Substitutions in a minibinder directed at D,D-heptose 1,7-bisphosphate phosphatase

The target was D,D-heptose 1,7-bisphosphate phosphatase from a Gemmatimonadota bacterium: MRTNSADQCGMYSALFLDLGGTLVRIEDDEIFTDAAGNVEILPNTVEILMQRAQDFDAIFIITNQSGIEKGTLSIESAKSFIDQVNTATGGIITDYWVCPRIESPYRKPNPNMITGLADKHFVDVKQSVLVGDTEIDQQAAQNAGIGHFIWARDFFKRQD

The starting binder had 64 residues: MTSKELIQVEKLFDEIFDELVEKYGLDEAKRNALYHYMFQENEDPKELLDTEEAEKYFEEFLKR

Predicted structure:
Amino acid sequence: MRTNSADQCGMYSALFLDLGGTLVRIEDDEIFTDAAGNVEILPNTVEILMQRAQDFDAIFIITNQSGIEKGTLSIESAKSFIDQVNTATGGIITDYWVCPRIESPYRKPNPNMITGLADKHFVDVKQSVLVGDTEIDQQAAQNAGIGHFIWARDFFKRQD
Amino acid sequence: MTSKELIQVEKLFDEIFDELVEKYGLDEAKRNALYHYMFQENEDPKELLDTEEAEKYFEEFLKR
Repeated sequence: MRTNSADQCGMYSALFLDLGGTLVRIEDDEIFTDAAGNVEILPNTVEILMQRAQDFDAIFIITNQSGIEKGTLSIESAKSFIDQVNTATGGIITDYWVCPRIESPYRKPNPNMITGLADKHFVDVKQSVLVGDTEIDQQAAQNAGIGHFIWARDFFKRQD
Repeated sequence: MTSKELIQVEKLFDEIFDELVEKYGLDEAKRNALYHYMFQENEDPKELLDTEEAEKYFEEFLKR
């Protein structure tokens, strides 16, 4: 049996992660921030991601943020939320996609963010995992042909 | 750029992008990848409203 340690290939091609309610706390369907603009990373997120990162060739965040079109959120803030998670996990996020529109071909449950990142990064979606906290995420995984969808509670071993 | 300006630019770009996708005959996955490359990574997407400038991204990406 031979592994390619130089590539650090895991069992899966990629991990696709939702943001709000999966990695960071939401309140009233919006990502929660404190007065300084800091997100609240959900329990076990950093520990589990750092333990599991080696199982994946790439790790992506895909998020619907229609607050941007509604004017309640800036694109810069949405990127900052992702940057905070990336920093907390030691820089494991390969790429990300923020959909800012209420109606868009890229908005989940459409598969477009998944298939686009997969093509850009040479990912096999059938050998990939998507982790999310809503049925929208589950449907996006199915529509994209993702091999495994896992609820965030189960992936991060959270008690609810 | 304000959130309203970003959305307006994106909607105008959609028309140019769709025409270029048809011209180059891209499949859905490659269309989505190129959109991410052109728009999501762009700090000043207004330049994409010039069809000649947008087409340079198509040519650059497809040479990969």

The target site comprised a strand (D95 to V98), loop residues including P100, R101 and Y106, and helical residues including I68, E69, I75, K79, N112, D119 and K120. Binder helix 1 lay against I68, I75, P100 and R101, while helix 2 covered the strand and the surface from N112 to K120. Throughout, residues numbered up to 64 are the binder's and higher numbers are the target's.

All structures and statements about binding came from prediction, and none from measurement. Each design was made from, and compared with, the best so far, called the parent.

The first design carried H36V/E41Q in helix 2. H36 had rested against target W97 and L117 and hydrogen-bonded to K120 and the Y96 backbone, while E41 had formed a salt bridge with K120, close to the like-charged D95. H36V/E41Q made predicted binding much weaker. The binder could not be placed reliably. Valine cannot make histidine's side-chain hydrogen bonds and glutamine lacks glutamate's charge, so either loss may have contributed.

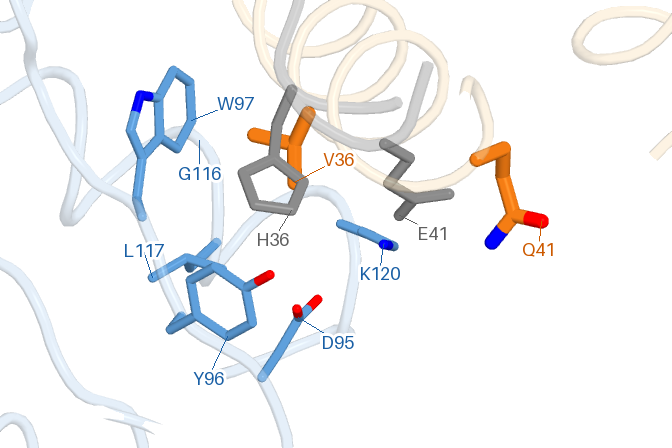
H36V/E41Q near target D95, Y96, W97, L117 and K120, with old side chains in gray, new ones in orange and target residues in blue. In every panel, a dashed line is a polar contact in that particular model; a bond that most other predictions lack is treated as absent in the text.

K30L replaced a helix 2 lysine that had formed a salt bridge with target D119. In this variant, predicted recognition of the target was much poorer. The leucine found no stable partner, and binder A33 lost contact with G116 and D119, suggesting that the lysine helped to seat this part of the helix.

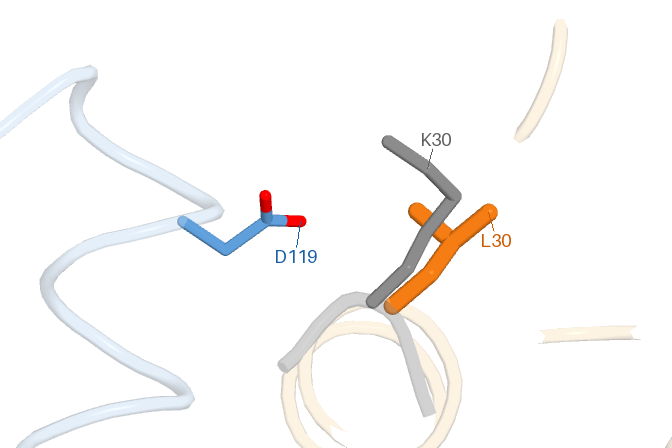
K30L beside target D119.

H36N/E41S changed the histidine lying on the target strand and the glutamate paired with K120. With these substitutions, the binder was expected to bind less avidly. N36 kept the Y96 and W97 contacts but not those with L117 and K120, and the S41 backbone bonded to target K79. The binder shifted and lost its salt bridge to D119, perhaps because neither position now held K120.

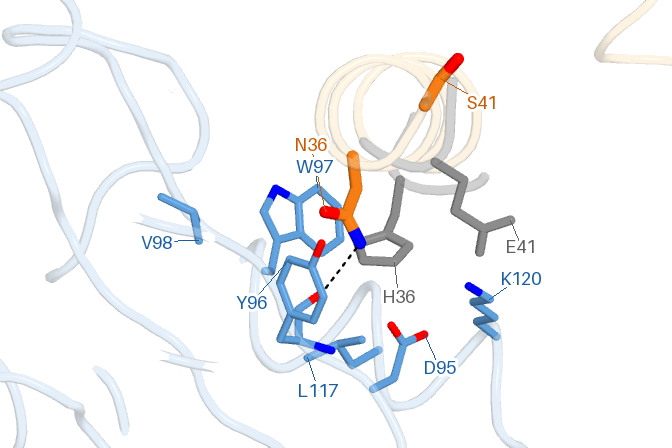
H36N/E41S with target D95 to V98, L117 and K120.

N32H altered a helix 2 asparagine that had hydrogen-bonded to target N112 and T115. It made little difference to computed binding. H32 touched and bonded to both Y106 and N112, which may have offset the loss of the T115 bond, the K30 salt bridge and the contact between binder Y35 and target W97. It was not carried forward.

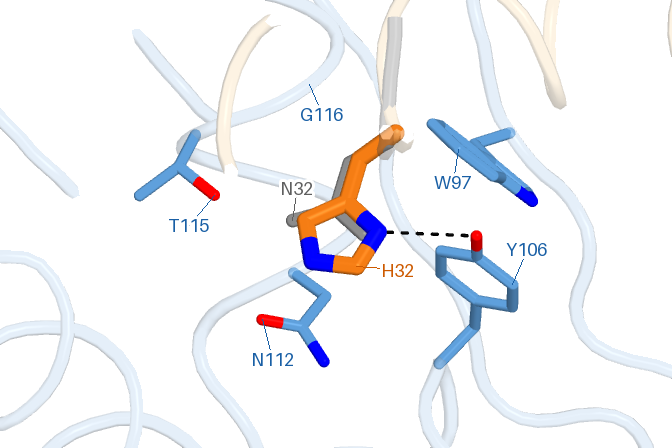
N32H among target W97, Y106, N112 and T115.

Q40Y replaced a helix 2 glutamine that had lain against target W97 and bonded to the V98 backbone. In the Q40Y variant, modelled recognition was essentially intact. Tyrosine kept both interactions and also reached Y96, so there appeared to be room for a ring but no clear benefit. The parent was retained.

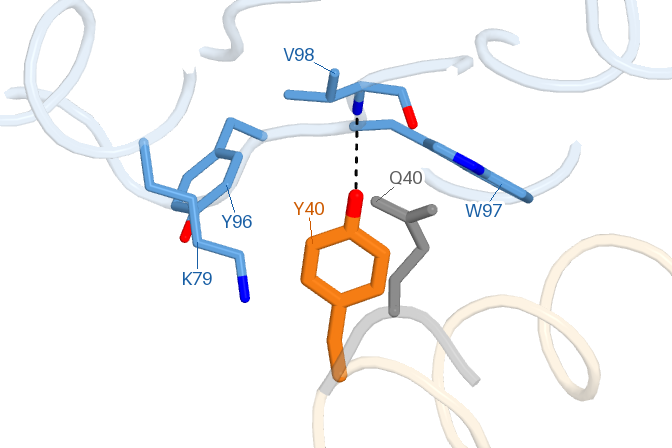
Q40Y with target K79, Y96, W97 and V98.

H36Q changed only the histidine that had contacted target Y96, W97, L117 and K120. With H36Q, the binder was predicted to bind less avidly. Glutamine preserved the hydrogen bonds and the W97 contact and added a bond to D95, but did not reach L117. The extra polar bond apparently did not make up for the packing of the ring.

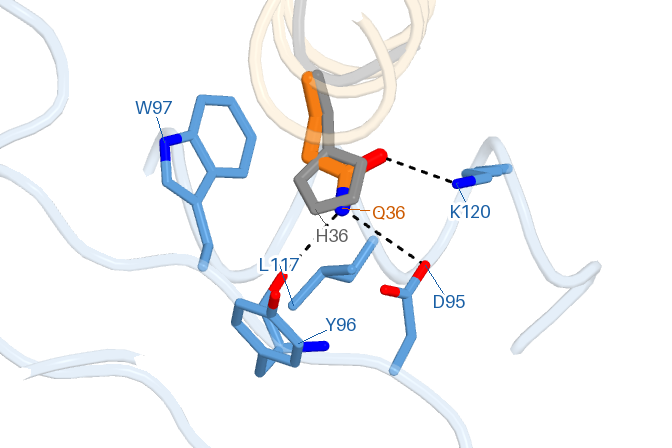
H36Q with target D95, Y96, W97, L117 and K120.

Y35L exchanged the helix 2 tyrosine that had nestled against target W97 and Y106. It made computed binding much weaker, and no dependable binding position emerged. A shorter, branched side chain probably could not match the fit of tyrosine against these aromatic residues.

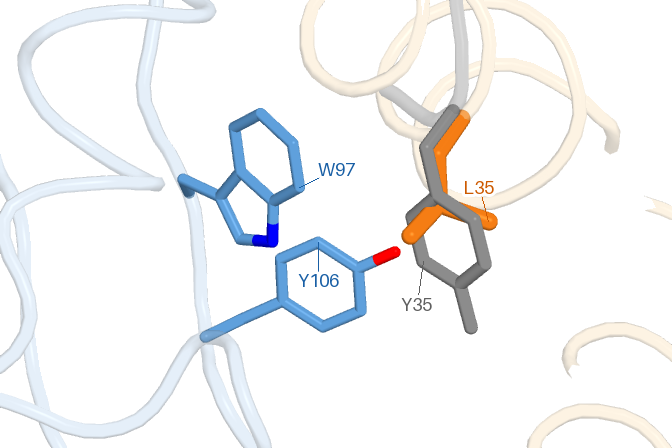
Y35L beside target W97 and Y106.

S3G/H36N combined a change to the strand-facing histidine with one in helix 1, where S3 had touched target I68 and bonded to the L73 backbone. Predicted recognition in this variant was much poorer. G3 only grazed I68 and L73, while N36 kept W97 and K120 but lost Y96 and L117. Glycine may also have loosened the start of the helix, although the effects of the two substitutions could not be separated.

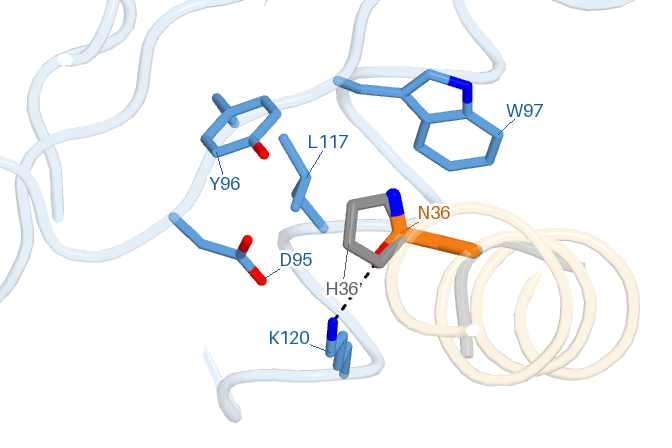
H36N with target D95, Y96, W97, L117 and K120.

S3G/Q40I replaced the serine bonded to the target L73 backbone and the glutamine that had contacted W97 and V98. With this pair, the binder was expected to bind far less avidly. G3 made only marginal contact with I68, whereas I40 lay along Y96, W97 and V98 and bonded to K79 through its backbone. Salt bridges to target E69 and D119 disappeared, suggesting a disturbance along both helices.

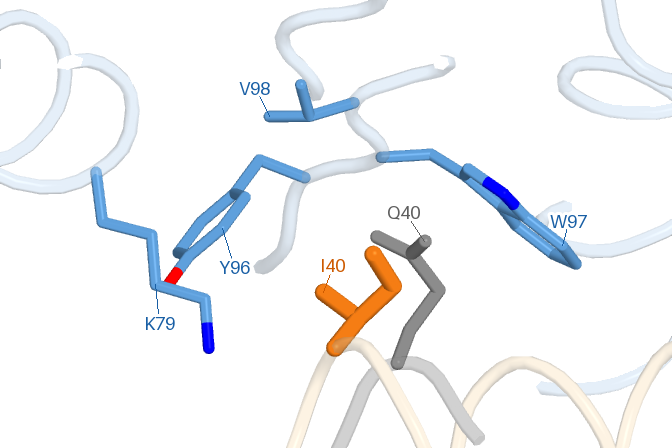
Q40I with target K79, Y96, W97 and V98.

E28H/Y35L altered a helix 2 glutamate that had hydrogen-bonded to target N112, together with the tyrosine against W97 and Y106. The pair made predicted binding much weaker, leaving the arrangement of the complex uncertain. Y35L alone had done the same, so it probably sufficed to explain the result, and E28H brought no evident rescue.

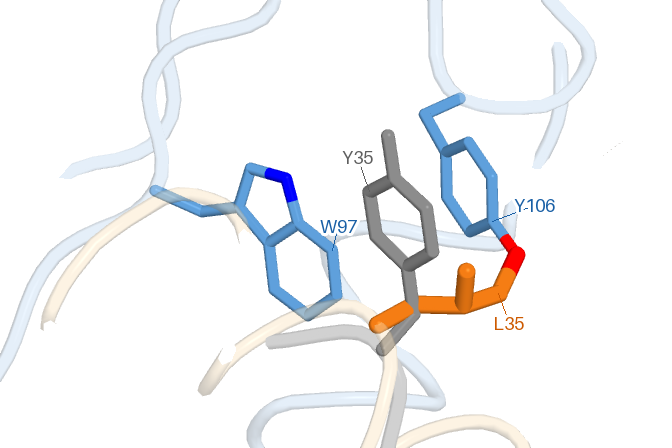
Y35L with target W97 and Y106.

L6Y/H36N replaced a helix 1 leucine that had touched target I75, along with the histidine contacting Y96, W97, L117 and K120. In this variant, predicted recognition was better, and it became the parent. Y6 spanned I75 and P100, while N36 kept the W97 contact and the bonds to both Y96 and K120. Binder I7 also reached I68, and the Q40 backbone bonded to K79. The tyrosine ring plausibly covered more nonpolar surface than leucine had. Earlier H36N combinations had fared poorly, which pointed toward L6Y, but neither substitution was tested alone.

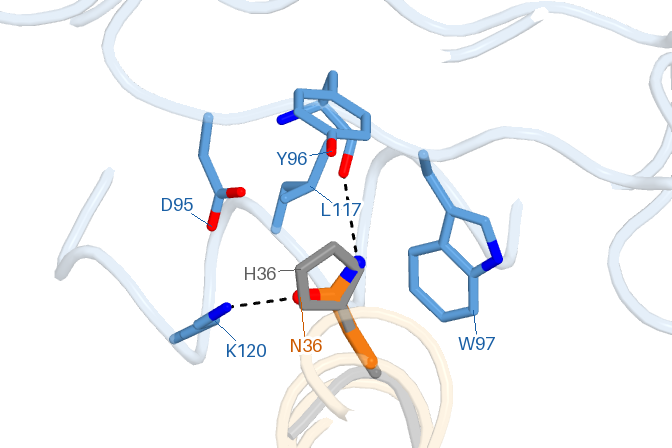
H36N amid target D95, Y96, W97, L117 and K120.

R31K changed a helix 2 arginine that, in the new parent, had hydrogen-bonded to target Y106. With R31K, the binder was expected to bind much as before, and the substitution was not kept. Lysine scarcely reached Y106. The bond was perhaps dispensable, or was balanced by new contacts from binder N32 to Y106 and from R64 to the K120 backbone.

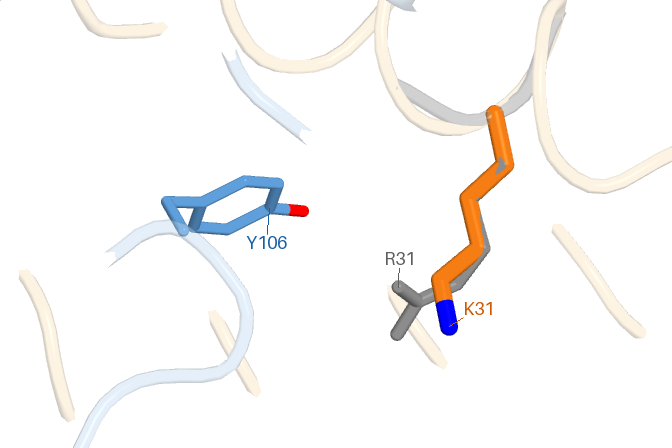
R31K beside target Y106.

A29N/E41S replaced a helix 2 alanine resting on target D119 and the glutamate paired with K120 near D95. It made modelled binding stronger, and both substitutions were carried forward. N29 still touched D119, S41 hydrogen-bonded to K120, and binder R64 gained a bond to the K120 backbone. Serine may have relieved repulsion from D95 while still engaging the lysine, though its contribution was not isolated.

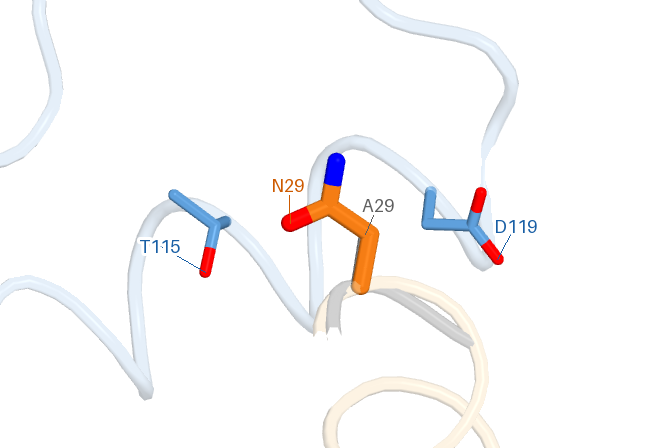
A29N near target T115 and D119.

Y6I/R64P replaced the helix 1 tyrosine spanning target I75 and P100 and the C-terminal arginine, which had lain against K120 and F122 and bonded to the K120 backbone. In this variant, predicted recognition was much poorer, and the parent was retained. No reliable placement on the target was found. Isoleucine may have been too short to bridge I75 and P100, and proline lacks arginine's reach and hydrogen-bond donors, so either substitution could have been responsible.

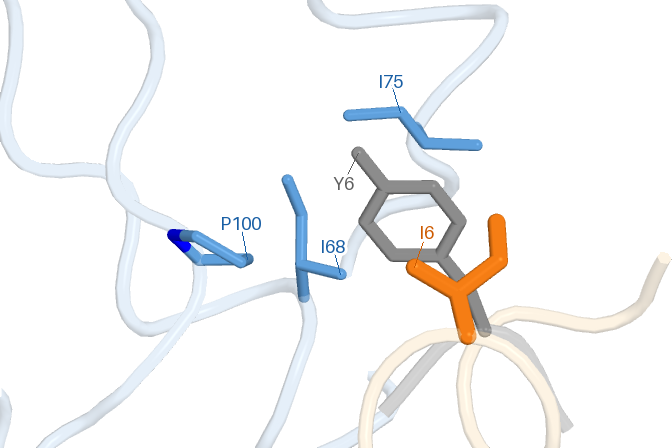
Y6I near target I68, I75 and P100.

Q40I was then made alone, at a glutamine that had touched target W97, bonded to the V98 backbone and used its own backbone to bond to K79. With Q40I, the binder was predicted to bind more avidly, and this design became the parent. I40 lost the V98 bond but kept the other interactions, and the binder N42 backbone also engaged K79. A compact nonpolar side chain may have suited the surface of W97. The earlier S3G/Q40I result thus more likely reflected S3G, although the parents differed.

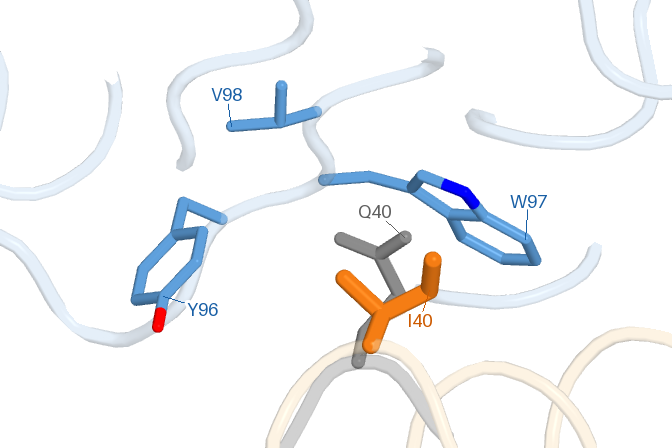
Q40I against target Y96, W97 and V98.

Y35F/N42A removed the hydroxyl from the tyrosine against target W97 and Y106 and shortened the loop residue whose backbone had bonded to K79. The pair made computed binding much weaker and was not kept. The position of the binder could no longer be modelled with confidence. The parent's contacts did not explain this, since phenylalanine keeps the ring and alanine the backbone. The hydroxyl may have mattered, or asparagine may have shaped the loop, but the two were not tested separately.

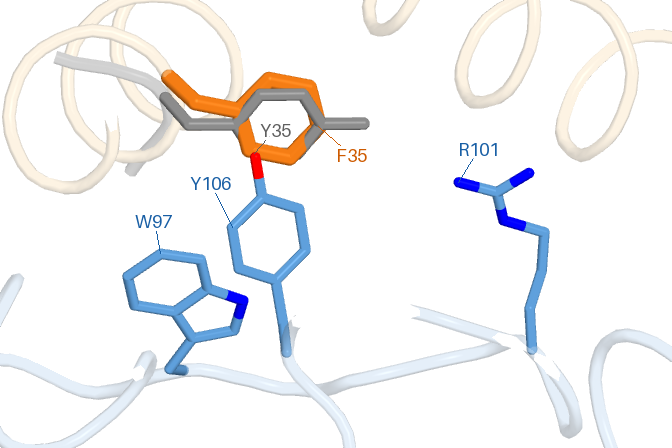
Y35F, overlaid on the parent's position, with target W97, R101 and Y106.

The best design carried L6Y/A29N/H36N/Q40I/E41S and was predicted, with a confidently modelled interface, to bind far better than the starting binder: MTSKEYIQVEKLFDEIFDELVEKYGLDENKRNALYNYMFISNEDPKELLDTEEAEKYFEEFLKR

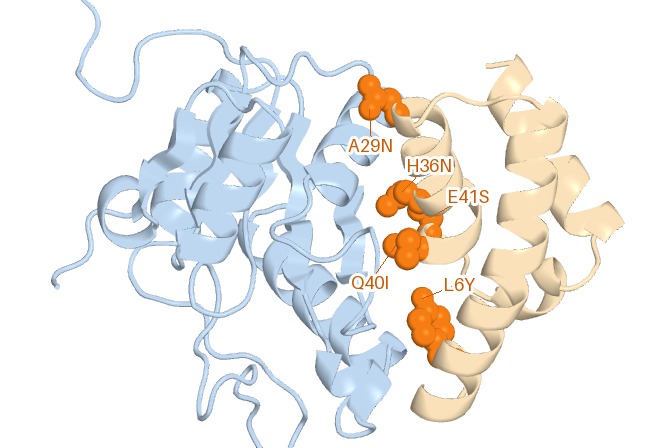
The whole final complex, with the target in pale blue, the binder in pale orange and the side chains that differ from the start as orange spheres.

Overall, the predictions favored a binder that covered two nonpolar patches and met the charges around them. On helix 1, this meant tyrosine at position 6 across target I75 and P100, I7 against I68 and P100, and acidic residues at 10 and 14 facing R101, although 7, 10 and 14 were never varied. On helix 2, it meant surrounding target W97 with tyrosine at 35, isoleucine at 40, and histidine or asparagine at 36 bonded to both K120 and the Y96 backbone. Lysine at 30 was favored opposite D119, and serine at 41, introduced with N29, engaged K120 without placing a negative charge beside D95. The predictions disfavored leucine at 30 or 35 and glutamine at 36, each tested alone. They also disfavored glycine at 3 and the pairs H36V/E41Q, Y6I/R64P and Y35F/N42A, though that evidence came only from combined substitutions.